The target was the ribonuclease P protein component from Cellvibrionaceae.

Target sequence: MKQTSFCRSLRLLNSGDFEQVFNSAAFRISHQHLLLLACHNGRGFPRLGLVIAKKHLRLAVDRNRIKRLSRESFRHAQGKLQDLDLVVLSRNGLDKLSNPEVFSLLDQQWHRLLKKVRQKQSEVSSEQPIKEDVIDSGKNEHKSI

Starting minibinder sequence: QEDFEFSFNEKEMEEEIKKNPGAAGVYIKALPILAELDGDVSKKEMKRAMRLARKLERKAAKQ

Here is the predicted structure of the unmutated complex.
Amino acid sequence: MKQTSFCRSLRLLNSGDFEQVFNSAAFRISHQHLLLLACHNGRGFPRLGLVIAKKHLRLAVDRNRIKRLSRESFRHAQGKLQDLDLVVLSRNGLDKLSNPEVFSLLDQQWHRLLKKVRQKQSEVSSEQPIKEDVIDSGKNEHKSI
Amino acid sequence: QEDFEFSFNEKEMEEEIKKNPGAAGVYIKALPILAELDGDVSKKEMKRAMRLARKLERKAAKQ
């Protein structure tokens, strides 16, 4: 039986993984104290990366606390976050939140993200049938430009 | 360890990128985003940070 434990495969593994999310940020969720960026990864499981600005979180103990809370929140939500590579970027004031407040904040952002993802998937399914992907190559030869 | 700590302070940025040379590319992408969101980062501060990050990226790429 699969637990909700966090394992290494649930992390963005290198700088290239982060750059991919930044370049392809199909989903962007902005909040006063953090930014969430995401894109589909095609792997069938989610991954998390963290970008912590020292300007926002001056004390190392607070940076480590936010990292741990973010990983823990992600671990609990991973069943819902299928196939998304996620980057959480810190903003000013994040260090001032209590542990319960950080958990609540992240849970809200996962929810907001998933709503956007579901809306996008619904739009693709209902508005763009697979048949529209097929180009009739035998009839693409228009006489004019 | 694939989380990144970011600083607009040049000494701190150099320390982070020395620990993980791949971080330079992440810095280049993340710094404009963080500066835009934060409002407290001056244009001059961001420009200096970007210049240093690009310099360190080139240095790491030679390896």

All structures and effects were computed rather than measured, each effect coming from a comparison of predicted interfaces.

## Mutant 1: position 38

The replacement p.Asp38Glu gave a worse predicted binder. In a binder loop, Asp38 had formed a salt bridge with target Lys55 and a hydrogen bond with target His56. Glu38 only grazed target Arg91, and the binder sat in a different pose. Since the charge was conserved, the extra methylene probably put the carboxylate out of position. The starting design remained the parent sequence.

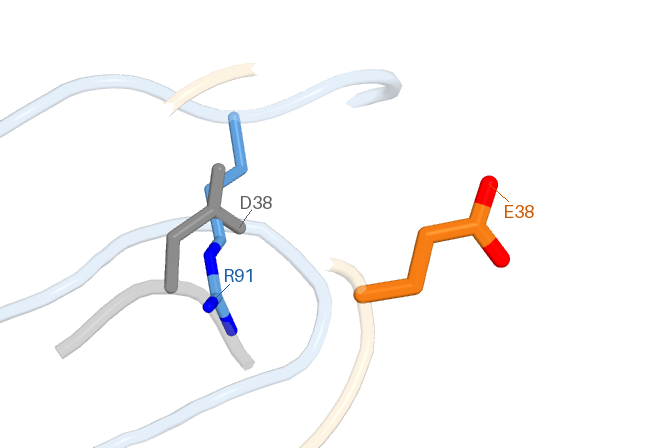
The site of p.Asp38Glu near target Arg91, with the old binder laid onto the new pose (old side chain gray, new one orange, target residues blue). These views use one predicted model apiece and draw its polar contacts as dashes; the text counts only contacts that most of the models share.

## Mutant 2: positions 23 and 37

Introducing p.Ala23Glu and p.Leu37Val lowered the binder's predicted affinity. In the binder's loop, Val37 kept the contacts with target Arg91 but, being shorter than leucine, no longer reached target Leu35. In helix 2, binder Glu23 lost alanine's faint contact with target Ser15, and binder Phe4 also left that serine. Reduced packing may have caused the decline, though neither replacement was tested alone.

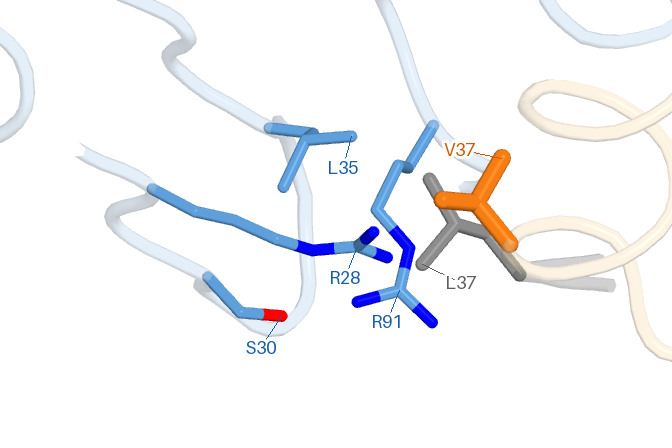
The site of p.Leu37Val, with target Arg28, Ser30, Leu35 and Arg91.

## Mutant 3: positions 2, 5 and 37

Predicted binding after p.Glu2Arg, p.Glu5Asn and p.Leu37His remained comparable. Binder Arg2 lay against target Arg11, Leu12 and Leu13, bringing two positive charges together. On the binder's strand, Asn5 traded salt bridges with target Arg63 and Lys67 for a hydrogen bond to the lysine, while binder His37 held only target Leu35. A new salt bridge from binder Glu45 to target Lys55 may have offset some losses. The parent sequence stayed.

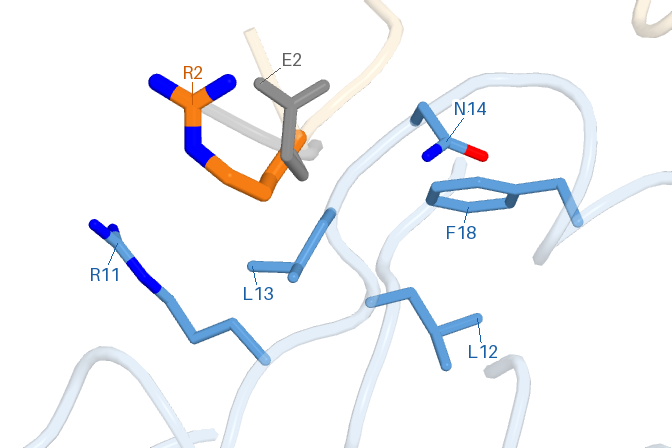
The site of p.Glu2Arg, with target Arg11, Leu12, Leu13 and Asn14.

## Mutant 4: positions 32 and 34

This mutant carried p.Pro32Gln and p.Leu34Trp, and the predicted outcome was a gain of affinity. Both lay in binder helix 2. Binder Leu34 had touched only target Leu89, whereas Trp34 also covered target Val51, Ala53 and His56 and hydrogen-bonded to the backbone of target Ser90. An indole offers a broad nonpolar face and an NH donor, which plausibly suited this patch.

Binder position 32 made no lasting contact before or after, but removing a proline may have helped the helix, so the credit could not be divided. Elsewhere, binder Phe8 met target Lys55 and binder Glu36 paired with target Arg28. The mutant became the parent sequence.

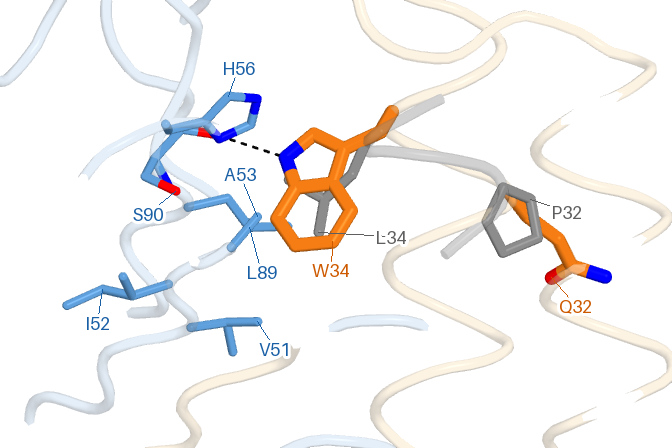
The sites of p.Leu34Trp and p.Pro32Gln, with target Val51, Ala53, His56, Leu89 and Ser90.

## Mutant 5: position 40

The prediction placed p.Asp40Thr level with the parent sequence. In the binder's loop, Asp40 had made a backbone hydrogen bond to target Lys55, a hydrogen bond to target His56 and a salt bridge with target Arg91. Threonine simply rested against the histidine, which suggested that those polar links were dispensable. It was not kept.

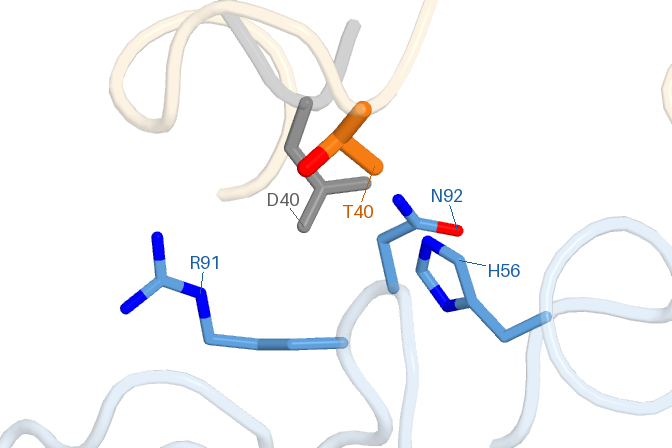
The site of p.Asp40Thr, with target His56, Arg91 and Asn92.

## Mutant 6: positions 38 and 40

Binding after p.Asp38Glu and p.Asp40Glu was predicted to be unchanged. Binder Glu40 lost the aspartate's contacts, and position 38 brushed target Arg91 with either side chain. Unlike in the starting design, binder Asp38 had no salt bridge to lose, which may explain why lengthening it was now tolerated. Neither replacement was retained.

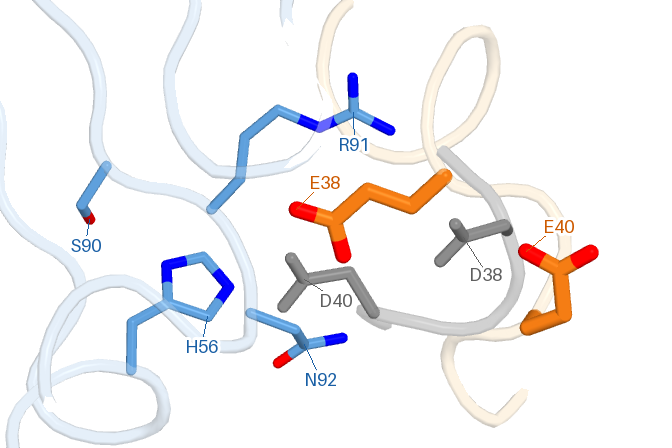
The sites of p.Asp40Glu and p.Asp38Glu near target His56, Arg91 and Asn92, with the old binder laid onto the new pose.

## Mutant 7: positions 40 and 44

The pair p.Asp40Glu and p.Lys44Glu gave no appreciable change in predicted binding. Here binder Glu40 preserved the aspartate's links, leaned on target Arg91 and hydrogen-bonded to the backbone of target Asn92. Position 44, in binder helix 3, stayed out of stable contact. The added contacts brought no evident benefit, and the parent sequence stood.

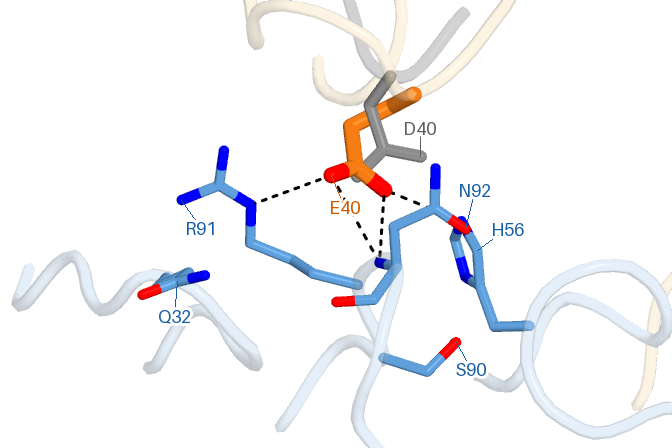
The site of p.Asp40Glu, with target Gln32, His56, Arg91 and Asn92.

## Mutant 8: positions 5, 23 and 49

Introducing p.Glu5Asp, p.Ala23Leu and p.Ala49Gly lowered the computed affinity. The shorter binder Asp5 kept its salt bridge with target Lys67 but lost target Arg63. Binder Leu23 only skimmed target Ser15, and binder Gly49, away from the interface, may have destabilized helix 3. Mutant 3 had given up the same arginine without a net penalty, so that loss alone was an uncertain explanation.

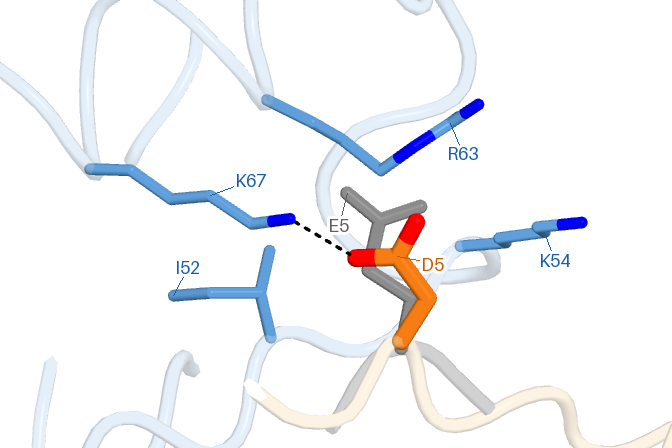
The site of p.Glu5Asp, with target Ile52, Lys54, Arg63 and Lys67.

## Mutant 9: positions 1, 4 and 45

Modelled binding after p.Gln1Phe, p.Phe4Glu and p.Glu45Arg deteriorated sharply. Binder Phe4 had nestled against target Ser15 and Phe18 while its backbone paired with target Leu50 and Ile52. Glu4 turned to target Arg11 and Arg71, the backbone bond to Ile52 disappeared, and the pose shifted.

Binder Arg45 lost the salt bridge with target Lys55, while position 1 remained marginal. Putting a charge in place of a packed aromatic ring was a likely cause, although the charge reversal at position 45 could have contributed.

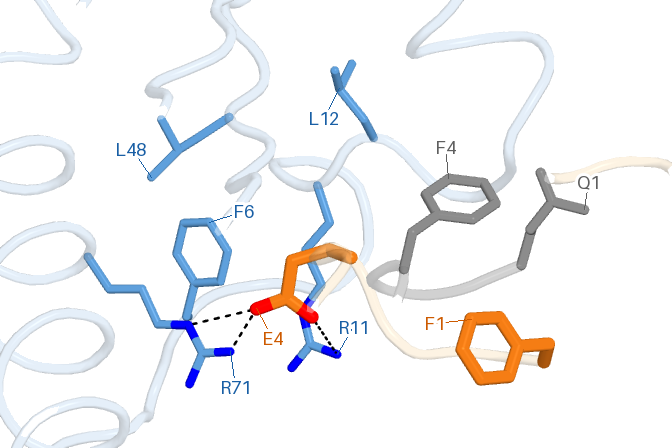
The sites of p.Phe4Glu and p.Gln1Phe near target Arg11, Leu12 and Arg71, with the old binder laid onto the new pose.

## Mutant 10: positions 6, 29 and 37

For p.Phe6Gln, p.Lys29Val and p.Leu37Gly, the predicted outcome was a large loss of affinity. Binder Phe6 had contacted target Val51 and paired its backbone with target Ile52 and Lys54. Binder Lys29 had engaged target Phe22 and Asn23, and binder Leu37 had lain against target Arg91. The mutant could not be placed reliably, so its contacts were unknown. Removing nonpolar surface from strand, helix and loop together may have left too little to hold it.

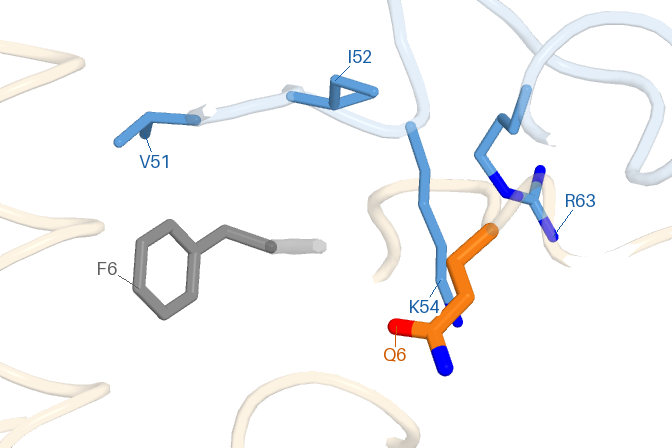
The site of p.Phe6Gln near target Val51, Ile52 and Lys54, with the mutant laid onto the earlier design's pose.

## Mutant 11: positions 26, 36 and 38

Computation placed the mutant with p.Val26Leu, p.Glu36Gln and p.Asp38Lys level with the parent sequence. In helix 2, binder Leu26 covered target Ser15, Phe18 and Phe22 as valine had, apparently finding room for its extra carbon. Binder Gln36 exchanged a salt bridge with target Arg28 for a hydrogen bond, and binder Lys38 bonded through its backbone to target Arg91. None was carried forward.

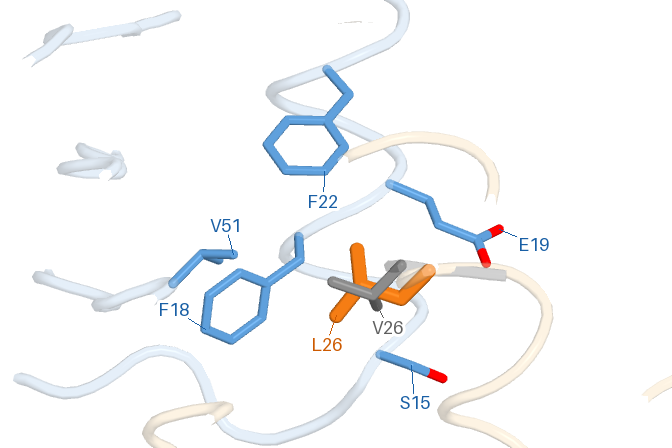
The site of p.Val26Leu, with target Ser15, Phe18, Glu19 and Phe22.

## Mutant 12: positions 40, 46 and 52

Binding after p.Asp40Glu, p.Met46Phe and p.Leu52Val was predicted to improve. Binder Glu40 kept the aspartate's polar links, added packing against target His56 and Arg91, and reached the backbone of target Asn92. Positions 46 and 52, in binder helix 3, made no persistent target contact. Because Glu40 had brought no gain in mutants 6 and 7, the helix replacements probably mattered, perhaps by adjusting the fold behind the loop. All three entered the parent sequence.

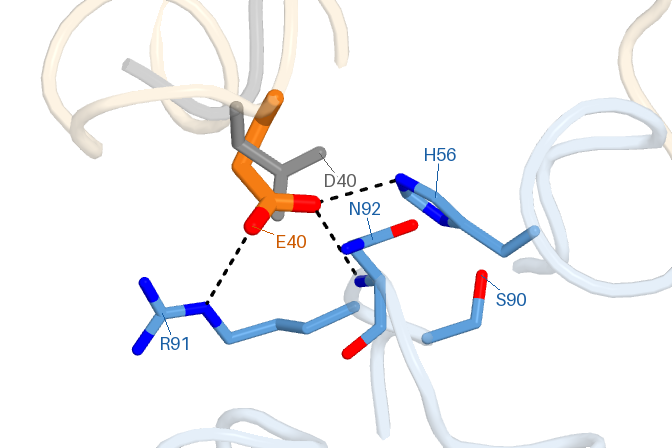
The site of p.Asp40Glu, with target His56, Ser90, Arg91 and Asn92.

## Mutant 13: position 53

The single replacement p.Ala53Leu gave a better predicted binder. Neither residue at this helix 3 position held on to the target, so direct contact did not explain the gain. Elsewhere, binder Glu2 picked up target Asn14, and binder Phe4 picked up target Val51. The larger hydrophobic side chain may have improved the binder's own packing. This mutant became the parent sequence.

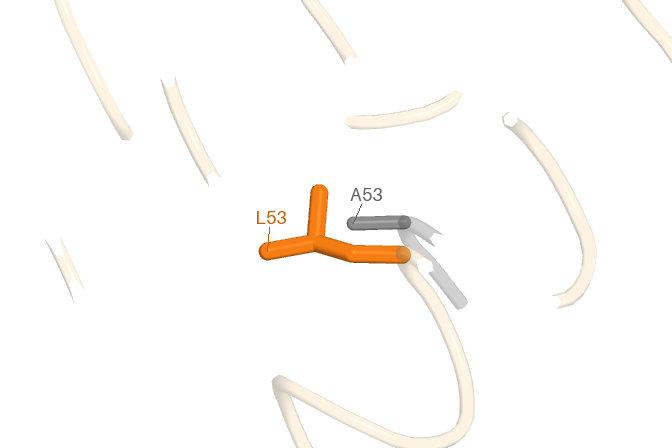
The site of p.Ala53Leu, with no target residue near enough to be drawn.

## Mutant 14: position 2

Introducing p.Glu2His left the predicted affinity about the same. Near the binder's N terminus, Glu2 had shared a backbone hydrogen bond with target Leu12 and touched target Asn14. Histidine maintained neither contact, suggesting that this peripheral position contributed little. Glutamate was retained.

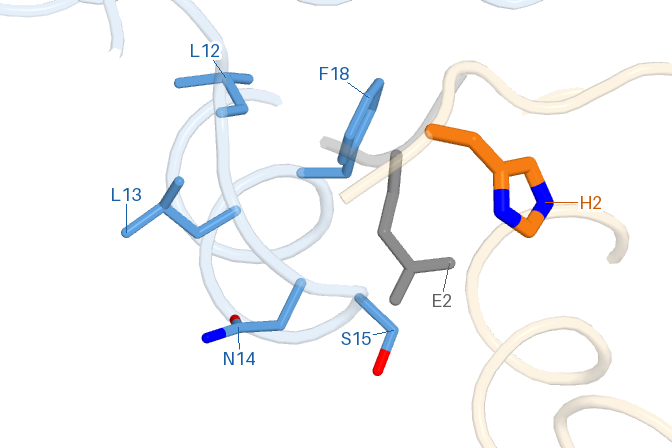
The site of p.Glu2His, with target Leu12, Leu13 and Asn14.

## Mutant 15: position 36

Computed binding after p.Glu36Trp remained comparable. At the end of binder helix 2, the salt bridge with target Arg28 vanished, and tryptophan found no stable partner. Binder Glu40 also lost its packing against target His56. Salt bridges must repay the cost of shedding water, which may be why this one seemed expendable. The parent sequence was unchanged.

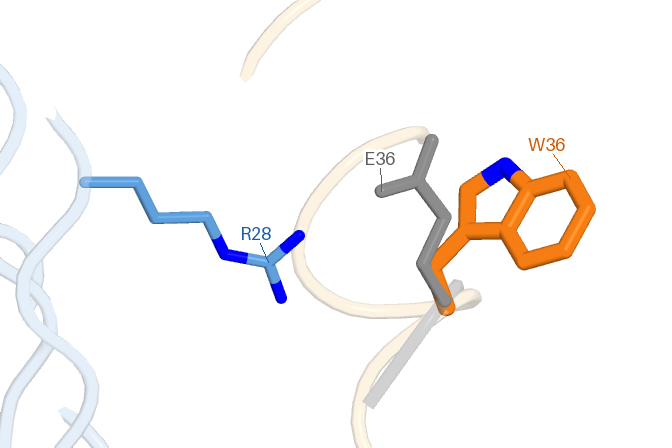
The site of p.Glu36Trp, with target Arg28.

## Mutant 16: positions 33 and 45

For p.Ile33Val with p.Glu45Tyr, the predicted outcome was a loss of affinity. The smaller binder Val33 still touched target Phe22, but binder Val26, on the same helix, no longer did. In helix 3, the uncharged binder Tyr45 lost the salt bridge with target Lys55. Looser packing, weaker charge pairing or both could have been responsible.

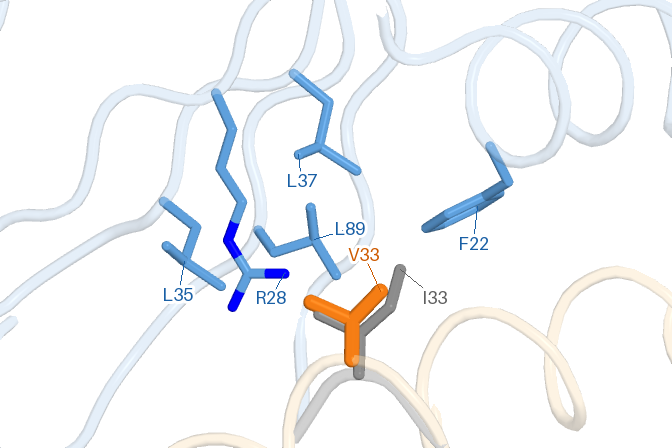
The site of p.Ile33Val, with target Phe22, Leu35, Leu37 and Leu89.

## Mutant 17: positions 3 and 34

The prediction placed p.Asp3Glu with p.Trp34Lys far below the parent sequence. Binder Lys34 kept the hydrogen bond to the backbone of target Ser90 but lost the packing on target Val51, Ile52, Ala53, His56 and Leu89. Just before the strand, binder Glu3 kept its salt bridge with target Arg71 and added one with target Lys67, but let go of target Leu50. Exchanging an indole for a charged chain on a largely nonpolar patch was the likelier cause, though it was not isolated.

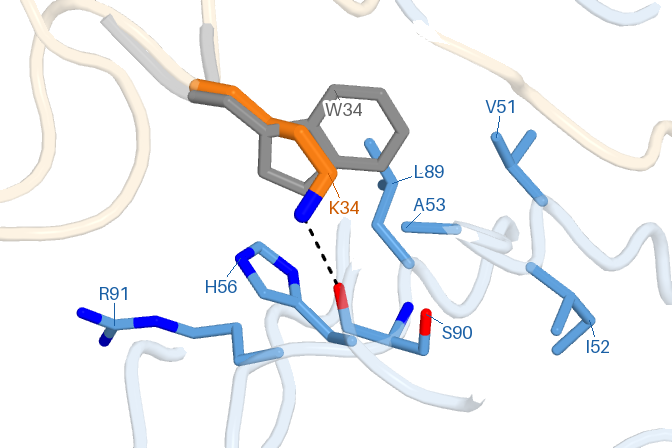
The site of p.Trp34Lys, with target Val51, Ile52, Ala53, His56, Leu89 and Ser90.

## The final design and what the predictions favored

Mutant 13 was the best design, with far better predicted binding than the start. It carried p.Pro32Gln, p.Leu34Trp, p.Asp40Glu, p.Met46Phe, p.Leu52Val and p.Ala53Leu.

Final sequence: QEDFEFSFNEKEMEEEIKKNPGAAGVYIKALQIWAELDGEVSKKEFKRAMRVLRKLERKAAKQ

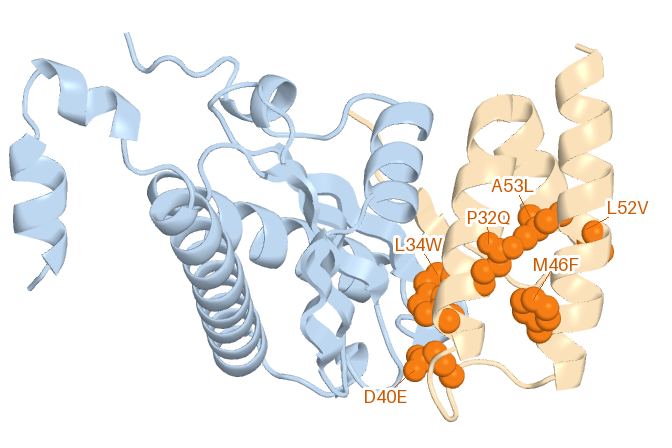
The whole final complex, with the target pale blue, the binder pale orange and the side chains that differ from the start as orange spheres.

The predictions favored a binder strand with aromatic Phe4 and Phe6, paired through its backbone with target Leu50, Ile52 and Lys54. In binder helix 2, they favored Trp34 on the patch around target Val51 and Leu89, with Lys29, Ile33 and valine or leucine at position 26 against target Phe22. Acidic binder residues complemented the basic surface: Asp3 faced target Arg71, Glu5 faced target Arg63 and Lys67, and Glu45 faced target Lys55. Away from the interface, binder Leu53 helped, as Phe46 and Val52 may have.

Binder positions 2, 36 and 40 tolerated varied side chains. The changes to avoid, judged from predictions for combined replacements, were a charge at binder position 4 or 34, a polar residue at 6, smaller side chains at 33 or 37, and loss of the acid at 45.